Q: The target is the Activator of Hsp90 ATPase homologue 1/2-like C-terminal domain-containing protein from the Terrabacteria group.

Target sequence: MPTGLTQDAGWEIGVSRTIHRPPQAVWEFITGPEGVALWLGVEGPLPTEKGAPYRTAAGTGGEIRSFRPGDRVRLTHGTSTVQVTVTPGSSEDRAVLRFHQERLASAEEREERRTHWKGVLDRVVAELA

Starting antibody Fv, numbered sequentially along each chain: VH: QVQLQESGPGLVKPSETLSLTCTVSGFSINVFTFHWVRQAPGKGLEWLGVIYTPENIFYNTPFTSRLTISVDTSKNQFSLKLSSVTAADTAVYYCARSALMAFDHWGQGTLVTVSS VL: EIVLTQSPDFQSVTPKEKVTITCRASQSVYNLLHWYQQKPDQSPKLLIKHISTLVSGIPSRFSGSGSGTDFTLTINSLEAEDAATYYCQQSYIPKATFGQGTKLEIK

A model of the two together, with the target as the first chain:
Amino acid sequence: MPTGLTQDAGWEIGVSRTIHRPPQAVWEFITGPEGVALWLGVEGPLPTEKGAPYRTAAGTGGEIRSFRPGDRVRLTHGTSTVQVTVTPGSSEDRAVLRFHQERLASAEEREERRTHWKGVLDRVVAELA
Amino acid sequence: QVQLQESGPGLVKPSETLSLTCTVSGFSINVFTFHWVRQAPGKGLEWLGVIYTPENIFYNTPFTSRLTISVDTSKNQFSLKLSSVTAADTAVYYCARSALMAFDHWGQGTLVTVSS
Amino acid sequence: EIVLTQSPDFQSVTPKEKVTITCRASQSVYNLLHWYQQKPDQSPKLLIKHISTLVSGIPSRFSGSGSGTDFTLTINSLEAEDAATYYCQQSYIPKATFGQGTKLEIK
Repeated sequence: MPTGLTQDAGWEIGVSRTIHRPPQAVWEFITGPEGVALWLGVEGPLPTEKGAPYRTAAGTGGEIRSFRPGDRVRLTHGTSTVQVTVTPGSSEDRAVLRFHQERLASAEEREERRTHWKGVLDRVVAELA
Repeated sequence: QVQLQESGPGLVKPSETLSLTCTVSGFSINVFTFHWVRQAPGKGLEWLGVIYTPENIFYNTPFTSRLTISVDTSKNQFSLKLSSVTAADTAVYYCARSALMAFDHWGQGTLVTVSS
Repeated sequence: EIVLTQSPDFQSVTPKEKVTITCRASQSVYNLLHWYQQKPDQSPKLLIKHISTLVSGIPSRFSGSGSGTDFTLTINSLEAEDAATYYCQQSYIPKATFGQGTKLEIK
């Protein structure tokens, strides 16, 4: 079984990082203007209603699949699906931020997205330090 | 010590391409957000663009057809190319780092004059 | 585009006076408003971030206040070294904008 291949989800990748900030602060950053520009490439606020469309500055389109304030957002991104979650860490001043992307076309694309999401996480850590 | 240093030609002919490089020292370019800002003589600050990641770059609207920002992580540098310049592009060009969207570090600036 | 309008454009001030500079945004920028000082022939320098957070190393005579669309930079007991041009900047959207600047001169 190839690493990262799952039934009906295609190729997928998940990366996560512990952020040394409370979950609410991390959530506010990733859904706020700088965060959304950083991880999604969208200019302006992220829509929150299920089915709401969005388009990145680079021209990729998608729609919101679910939005749970303080918890997670799931959206389509081109032909793939991205999920961002924030969960409590080991203490009130810690949170786990996870990016997960599924329905990728190949193992090569999966590795490219792994590099991308790791870079995003490095930037979030630096921004919230 | 964190430093940003602009470099490139100080004189560019009209219609040519202005090309500048910002060299970053004291931290990795991968972990912060970087901007180009310019200031025409006697005028205010004008934001040109930002690079969040190699894939997420934003430009000020008047410059979208002429401006390219890029990064070379192996040299810890990012660059600006502004094509088809005119005298209106004469300015001091600054590179700057942002943290939480405030510009907390600036280069010393480099004057670029567009003249025949 | 979010337009920031500063007032006044220019002010001649006496040392030890209290100085206020205003910045008005064309729409709410929430708390994403920052202030810079630029002395002649120097790079801009961040003074205050997020309305009122004084940057480390900046003298306590500087302070910021406001919310939403209306913001103020205050210099209590102006010193001669404070002669400079001051800019506000919003970061609510990725396309950052600056106010047009406020020049302070001594005397």

A: All structures and binding effects here are computed rather than measured, and may be mistaken.

Q: What do heavy-chain F58E and L100Y do?

A: Predicted binding is far weaker, so the start remains the running best. Heavy-chain F58 lies against target A37, G41, V42, E43 and A57, while heavy-chain L100 touches target F29 and E127. The variant has no reliable pose, but a glutamate would plausibly lose the ring's packing and repel target E43.

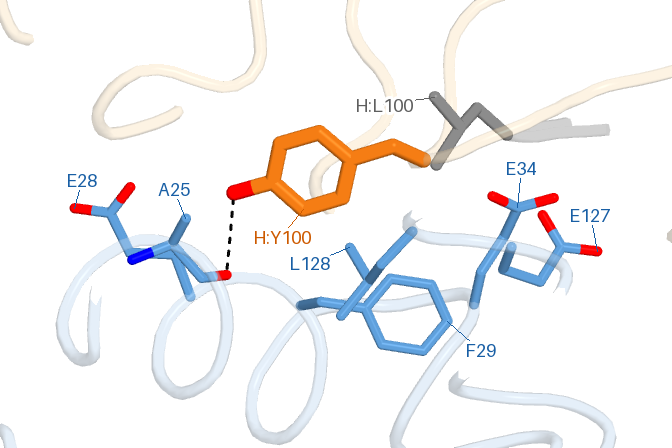
Heavy-chain L100Y near target F29 and E127, with the old side chain gray, the new one orange and target residues blue. The close-ups each come from a single predicted structure, whose polar contacts are dashed; the text follows the consensus of the predictions, so the two can differ.

Q: How about heavy-chain V31S, F34M and L100N with light-chain I93L?

A: The modelled interface improves greatly, and all four carry forward into the running best. Heavy-chain S31 hydrogen-bonds to target D122, where valine only grazed the surface. Heavy-chain N100 trades leucine's contacts for hydrogen bonds to the target backbone at A126 and A129. Light-chain L93 gains contact with target P33, while heavy-chain position 34 still has no steady partner. Heavy-chain Y52 and S98 also gain hydrogen bonds to target E34 and E127, respectively. The added polar pairing probably helps, though no single substitution can take the credit.

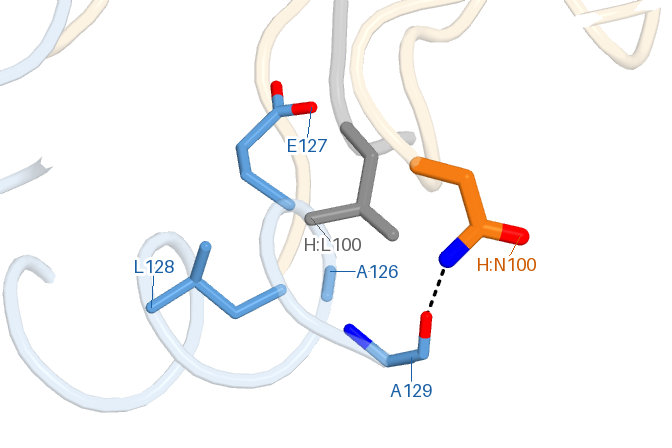
Heavy-chain L100N near target A126 and A129, with the old binder overlaid on the new pose.

Q: What happens with heavy-chain F32R, T53F and M101L plus light-chain Y92K?

A: This variant scores far below the running best. Heavy-chain M101 touches target F29, E34 and E127, but leucine reaches only E34. Heavy-chain F53 loses threonine's contact with target H116, and light-chain K92 merely brushes target P33, where tyrosine rested. New hydrogen bonds, including one from heavy-chain R32 to the target A126 backbone, apparently cannot offset the lost packing.

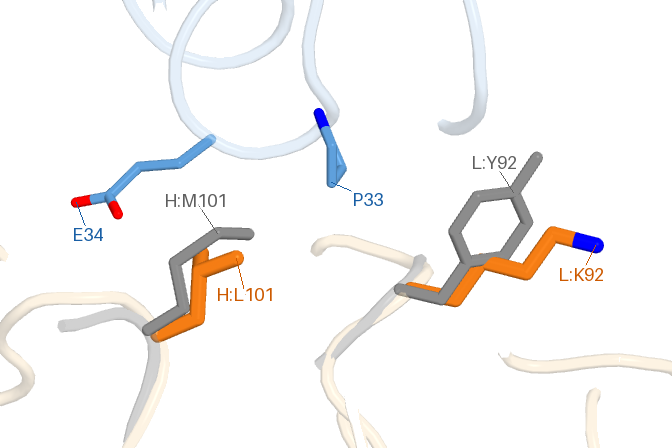
Heavy-chain M101L and light-chain Y92K near target P33 and E34, with the old binder overlaid on the new pose.

Q: And heavy-chain I29W, N56Y and F58K with light-chain P94R?

A: It is predicted to bind far worse, and its placement is uncertain. In the running best, heavy-chain N56 hydrogen-bonds to the target L38 backbone, while heavy-chain F58 and light-chain P94 both touch target A37. This patch may have little room for added bulk or long charged side chains.

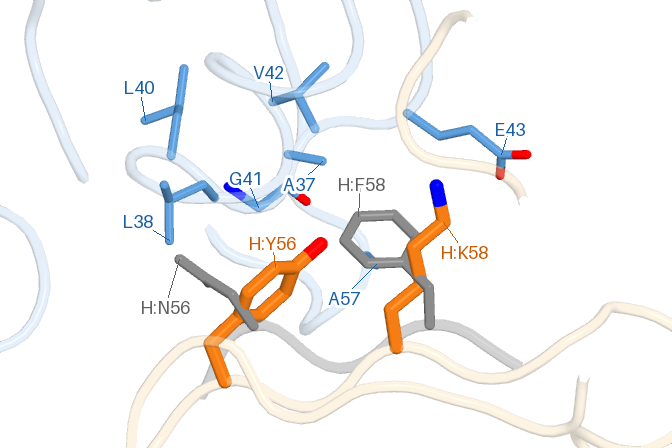
Heavy-chain N56Y and F58K overlaid on the earlier pose, near target A37, L38 and G41.

Q: What comes of heavy-chain N56R and N100W?

A: The pair underperforms badly in silico, with no dependable pose. Both asparagines hydrogen-bond to the target backbone, at L38 and A129 respectively. Such bonds need precise spacing, which much larger side chains would probably upset.

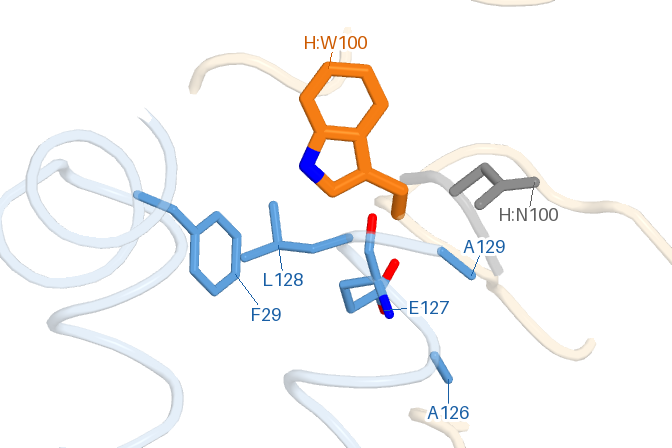
Heavy-chain N100W overlaid on the earlier pose, near target F29, A126 and A129.

Q: How do heavy-chain N30Y, S31D, F58D and M101G fare?

A: Predicted binding is much weaker. The new contacts are uncertain, but aspartates replace the serine beside target D122 and the ring beside target E43, inviting repulsion at both sites. Glycine also removes the side chain that meets target F29. Any of these could contribute.

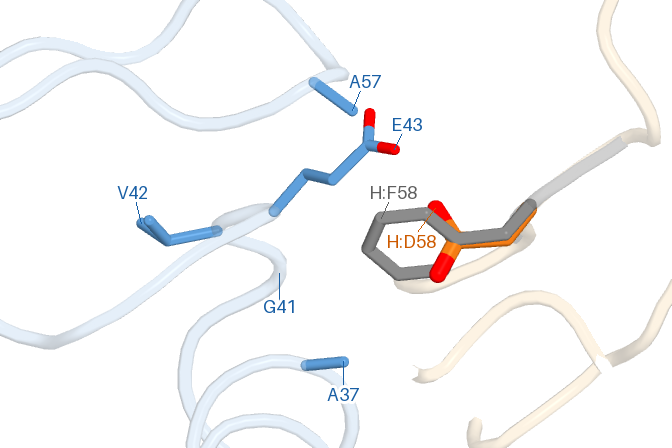
Heavy-chain F58D overlaid on the earlier pose, near target A37, V42 and E43.

Q: What about heavy-chain S31V, N100V and M101A with light-chain P94G?

A: The modelled interface deteriorates sharply. The valines lose the hydrogen bonds to target D122 and A129. Heavy-chain A101 keeps methionine's contact with target E34 but loses F29 and E127, and light-chain G94 only skims target P33 and A37, where proline sat. Both polar pairing and packing appear to suffer.

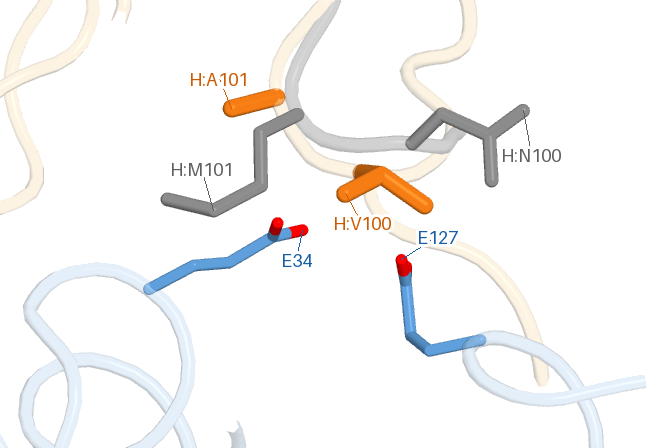
Heavy-chain N100V and M101A near target E34 and E127, with the old binder overlaid on the new pose.

Q: And heavy-chain S31V and N100V on their own?

A: They also score far below the running best, so this pair is enough for a large drop. Heavy-chain V31 still touches target D122, and heavy-chain V100 makes backbone hydrogen bonds with target A126 and E127. Valine's side chain cannot hydrogen-bond, however, and the missing bonds to target D122 and A129 are the likely cost, in unknown proportions.

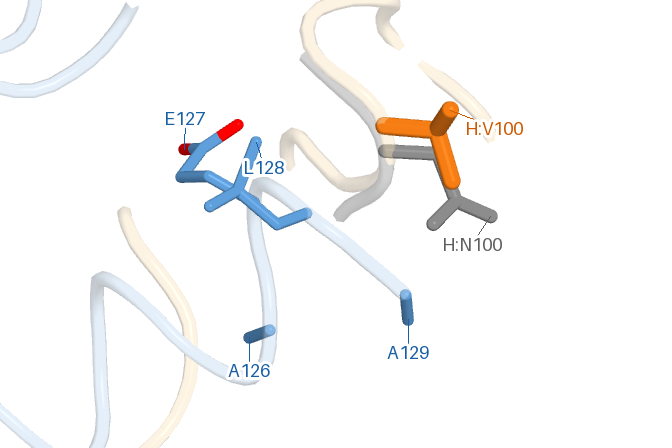
Heavy-chain N100V beside target A126, E127 and A129.

Q: What follows from heavy-chain N30Q, Y52D and N100R with light-chain P94N?

A: This variant is predicted to bind much worse and cannot be placed reliably. Heavy-chain Y52 normally hydrogen-bonds to target E34 and covers A37 and L38. Aspartate would give up that cover and set one acid near another, while arginine may crowd the target's end at A129.

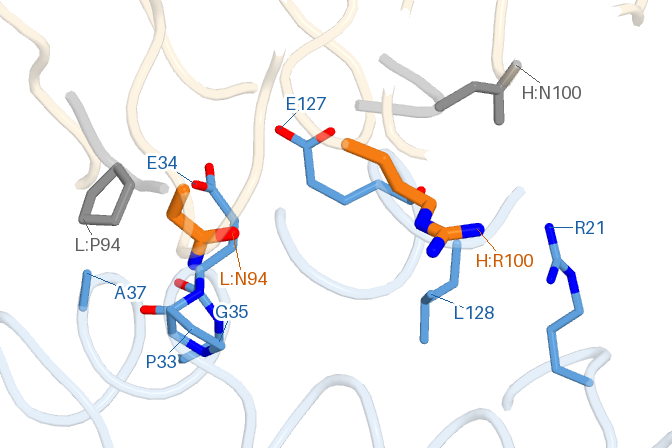
Light-chain P94N and heavy-chain N100R overlaid on the earlier pose, near target P33, A37 and E127.

Q: What if heavy-chain Y52D comes with heavy-chain E55Y?

A: Predicted binding is again far weaker, without a trustworthy pose. Besides losing the tyrosine at target E34, the variant removes heavy-chain E55, which forms a salt bridge with target R113 and a hydrogen bond with H116. An uncharged ring cannot replace that salt bridge, so both substitutions may hurt.

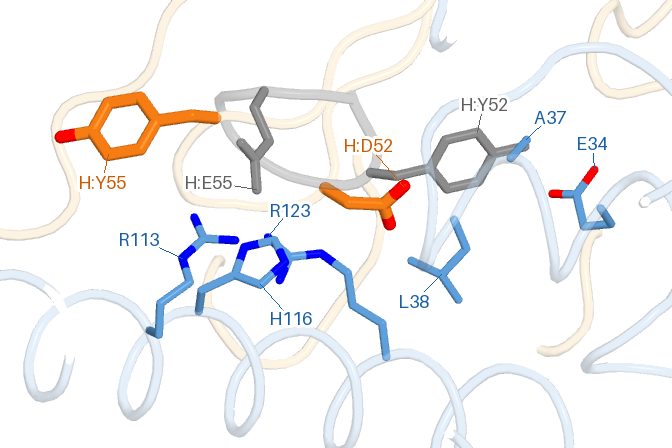
Heavy-chain Y52D and E55Y overlaid on the earlier pose, near target E34, R113 and H116.

Q: How do heavy-chain N30G and Y52L compare?

A: They underperform by a wide margin in silico. Both positions keep their backbone hydrogen bonds to target R123, and leucine still covers target A37 and L38, but tyrosine's contacts with target E34 vanish. Heavy-chain S98 and N100 also lose bonds to target E127 and A126. This suggests that hydrophobic bulk cannot replace the tyrosine, although glycine's flexibility may contribute.

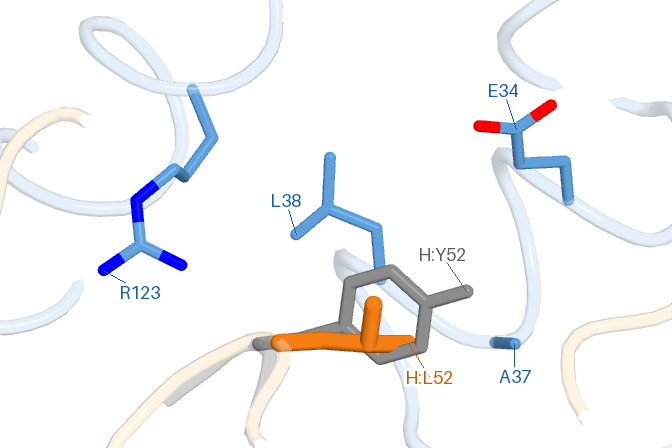
Heavy-chain Y52L among target E34, A37, L38 and R123.

Q: What do heavy-chain N56L and light-chain P94N give?

A: The modelled interface deteriorates greatly. Leucine touches target A37 and G41 but lacks asparagine's bond to the L38 backbone. Light-chain N94 gains hydrogen bonds to the target backbone at P33 and E43. The pose shifts, however, breaking the heavy-chain Y52 bond to target E34 and the heavy-chain E55 bridge to target R113. The new bonds seem to come at the expense of a better overall fit.

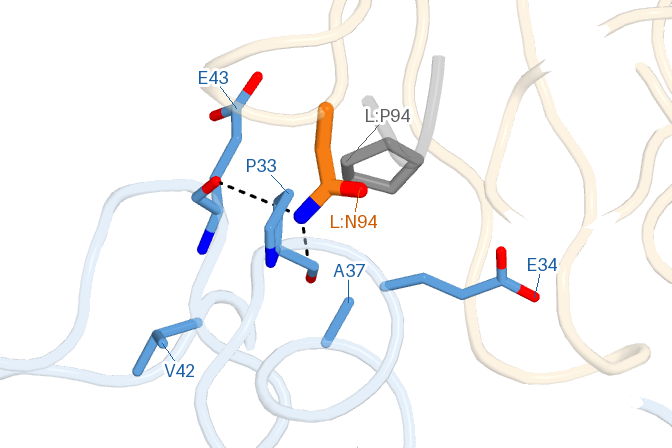
Light-chain P94N beside target P33, A37 and E43.

Q: And heavy-chain N30Y, Y52F and N56F with light-chain L93K?

A: That combination scores far below the running best, with its pose unresolved. The phenylalanines lack the polar groups that bond to target E34 and the L38 backbone, and lysine puts a charge where leucine meets target P33. Each is a plausible cost.

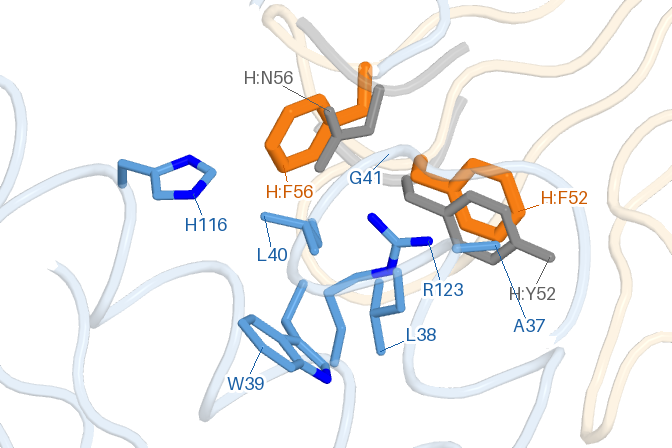
Heavy-chain Y52F and N56F near target A37, L38 and G41.

Q: What is the effect of heavy-chain S31R, F32L and N56P with light-chain Y92I?

A: Predicted binding is much weaker. Arginine and proline replace the hydrogen-bonding partners of target D122 and L38, and the rings against target A126 and P33 are gone. With no reliable pose, the contacts cannot single out a cause.

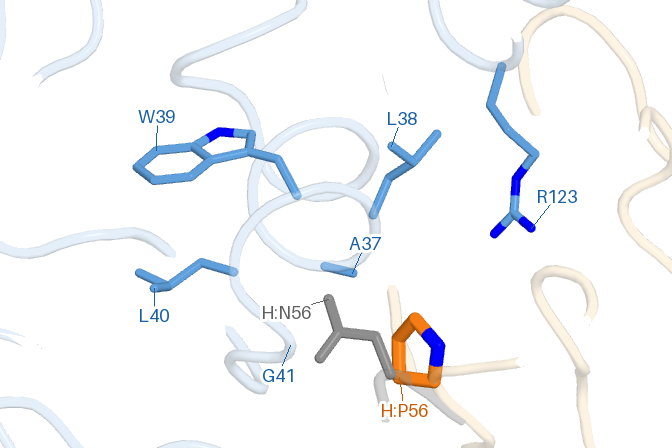
Heavy-chain N56P beside target L38 and G41.

Q: How about heavy-chain N100S and light-chain A96K?

A: This variant is predicted to bind better and becomes the running best. Heavy-chain S100 preserves asparagine's bonds to target A126 and A129. Light-chain K96 forms a salt bridge with target E34, where alanine had no steady contact, although light-chain K95 loses its bridge to target E43. Heavy-chain T53 also gains contact with target R123. The new charge pair is a plausible reason, but neither substitution is tested alone.

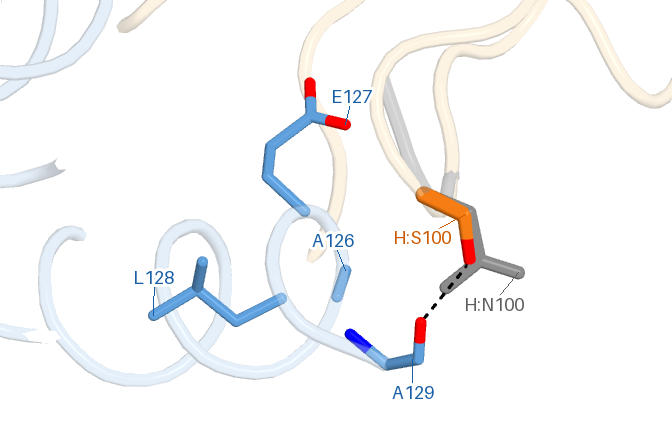
Heavy-chain N100S beside target A126 and A129.

Q: What do heavy-chain T33K and T53L do?

A: They underperform heavily in silico, leaving no dependable pose. Heavy-chain T33 only grazes target L38, R123 and E127, while heavy-chain T53 rests against target H116 and R123. Larger side chains may crowd this helix, and lysine could repel target R123.

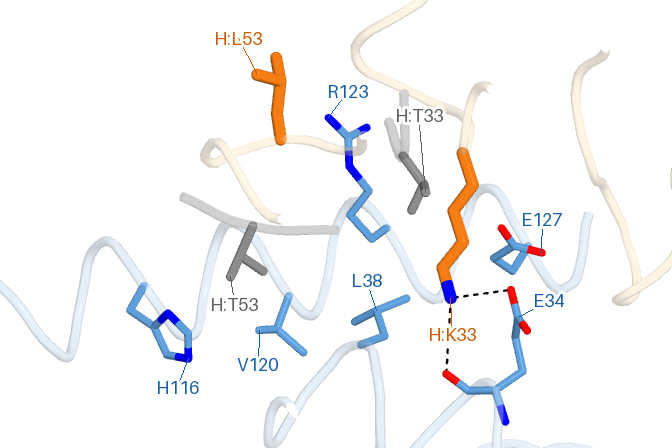
Heavy-chain T33K and T53L near target H116, R123 and E127.

Q: Which design is best overall?

A: It carries heavy-chain V31S, F34M and L100S with light-chain I93L and A96K. It is predicted to bind far better than the start, with a confidently modelled interface.

Its sequence: VH: QVQLQESGPGLVKPSETLSLTCTVSGFSINSFTMHWVRQAPGKGLEWLGVIYTPENIFYNTPFTSRLTISVDTSKNQFSLKLSSVTAADTAVYYCARSASMAFDHWGQGTLVTVSS VL: EIVLTQSPDFQSVTPKEKVTITCRASQSVYNLLHWYQQKPDQSPKLLIKHISTLVSGIPSRFSGSGSGTDFTLTINSLEAEDAATYYCQQSYLPKKTFGQGTKLEIK

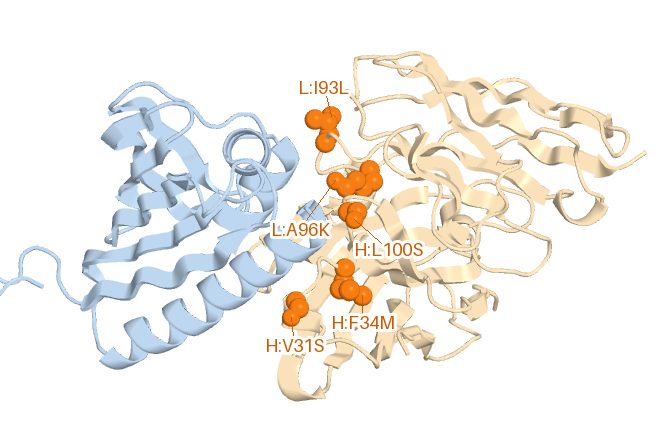
The whole final complex, with the target pale blue, the binder pale orange and side chains that differ from the start as orange spheres.

Q: What does this target want from a binder?

A: The predictions favor small polar side chains along the target's C-terminal stretch: heavy-chain S31 for target D122, heavy-chain S98 for target E127, and serine or asparagine at heavy-chain position 100 for the target A129 backbone. Heavy-chain N56 similarly suits the target L38 backbone.

For packing, they favor heavy-chain Y52 across target E34, A37 and L38, heavy-chain F58 over target G41 to E43, and heavy-chain M101 reaching target F29. Light-chain Y92, L93 and P94 gather around target P33. The favored charges have opposite partners: heavy-chain E55 with target R113, and light-chain K96 with target E34.

They disfavor charges at heavy-chain positions 52 and 58, bulky or nonpolar replacements at heavy-chain 31, 56 and 100, enlarging heavy-chain T53 and shortening heavy-chain M101. Because every variant combines substitutions, these preferences for individual positions remain inferences.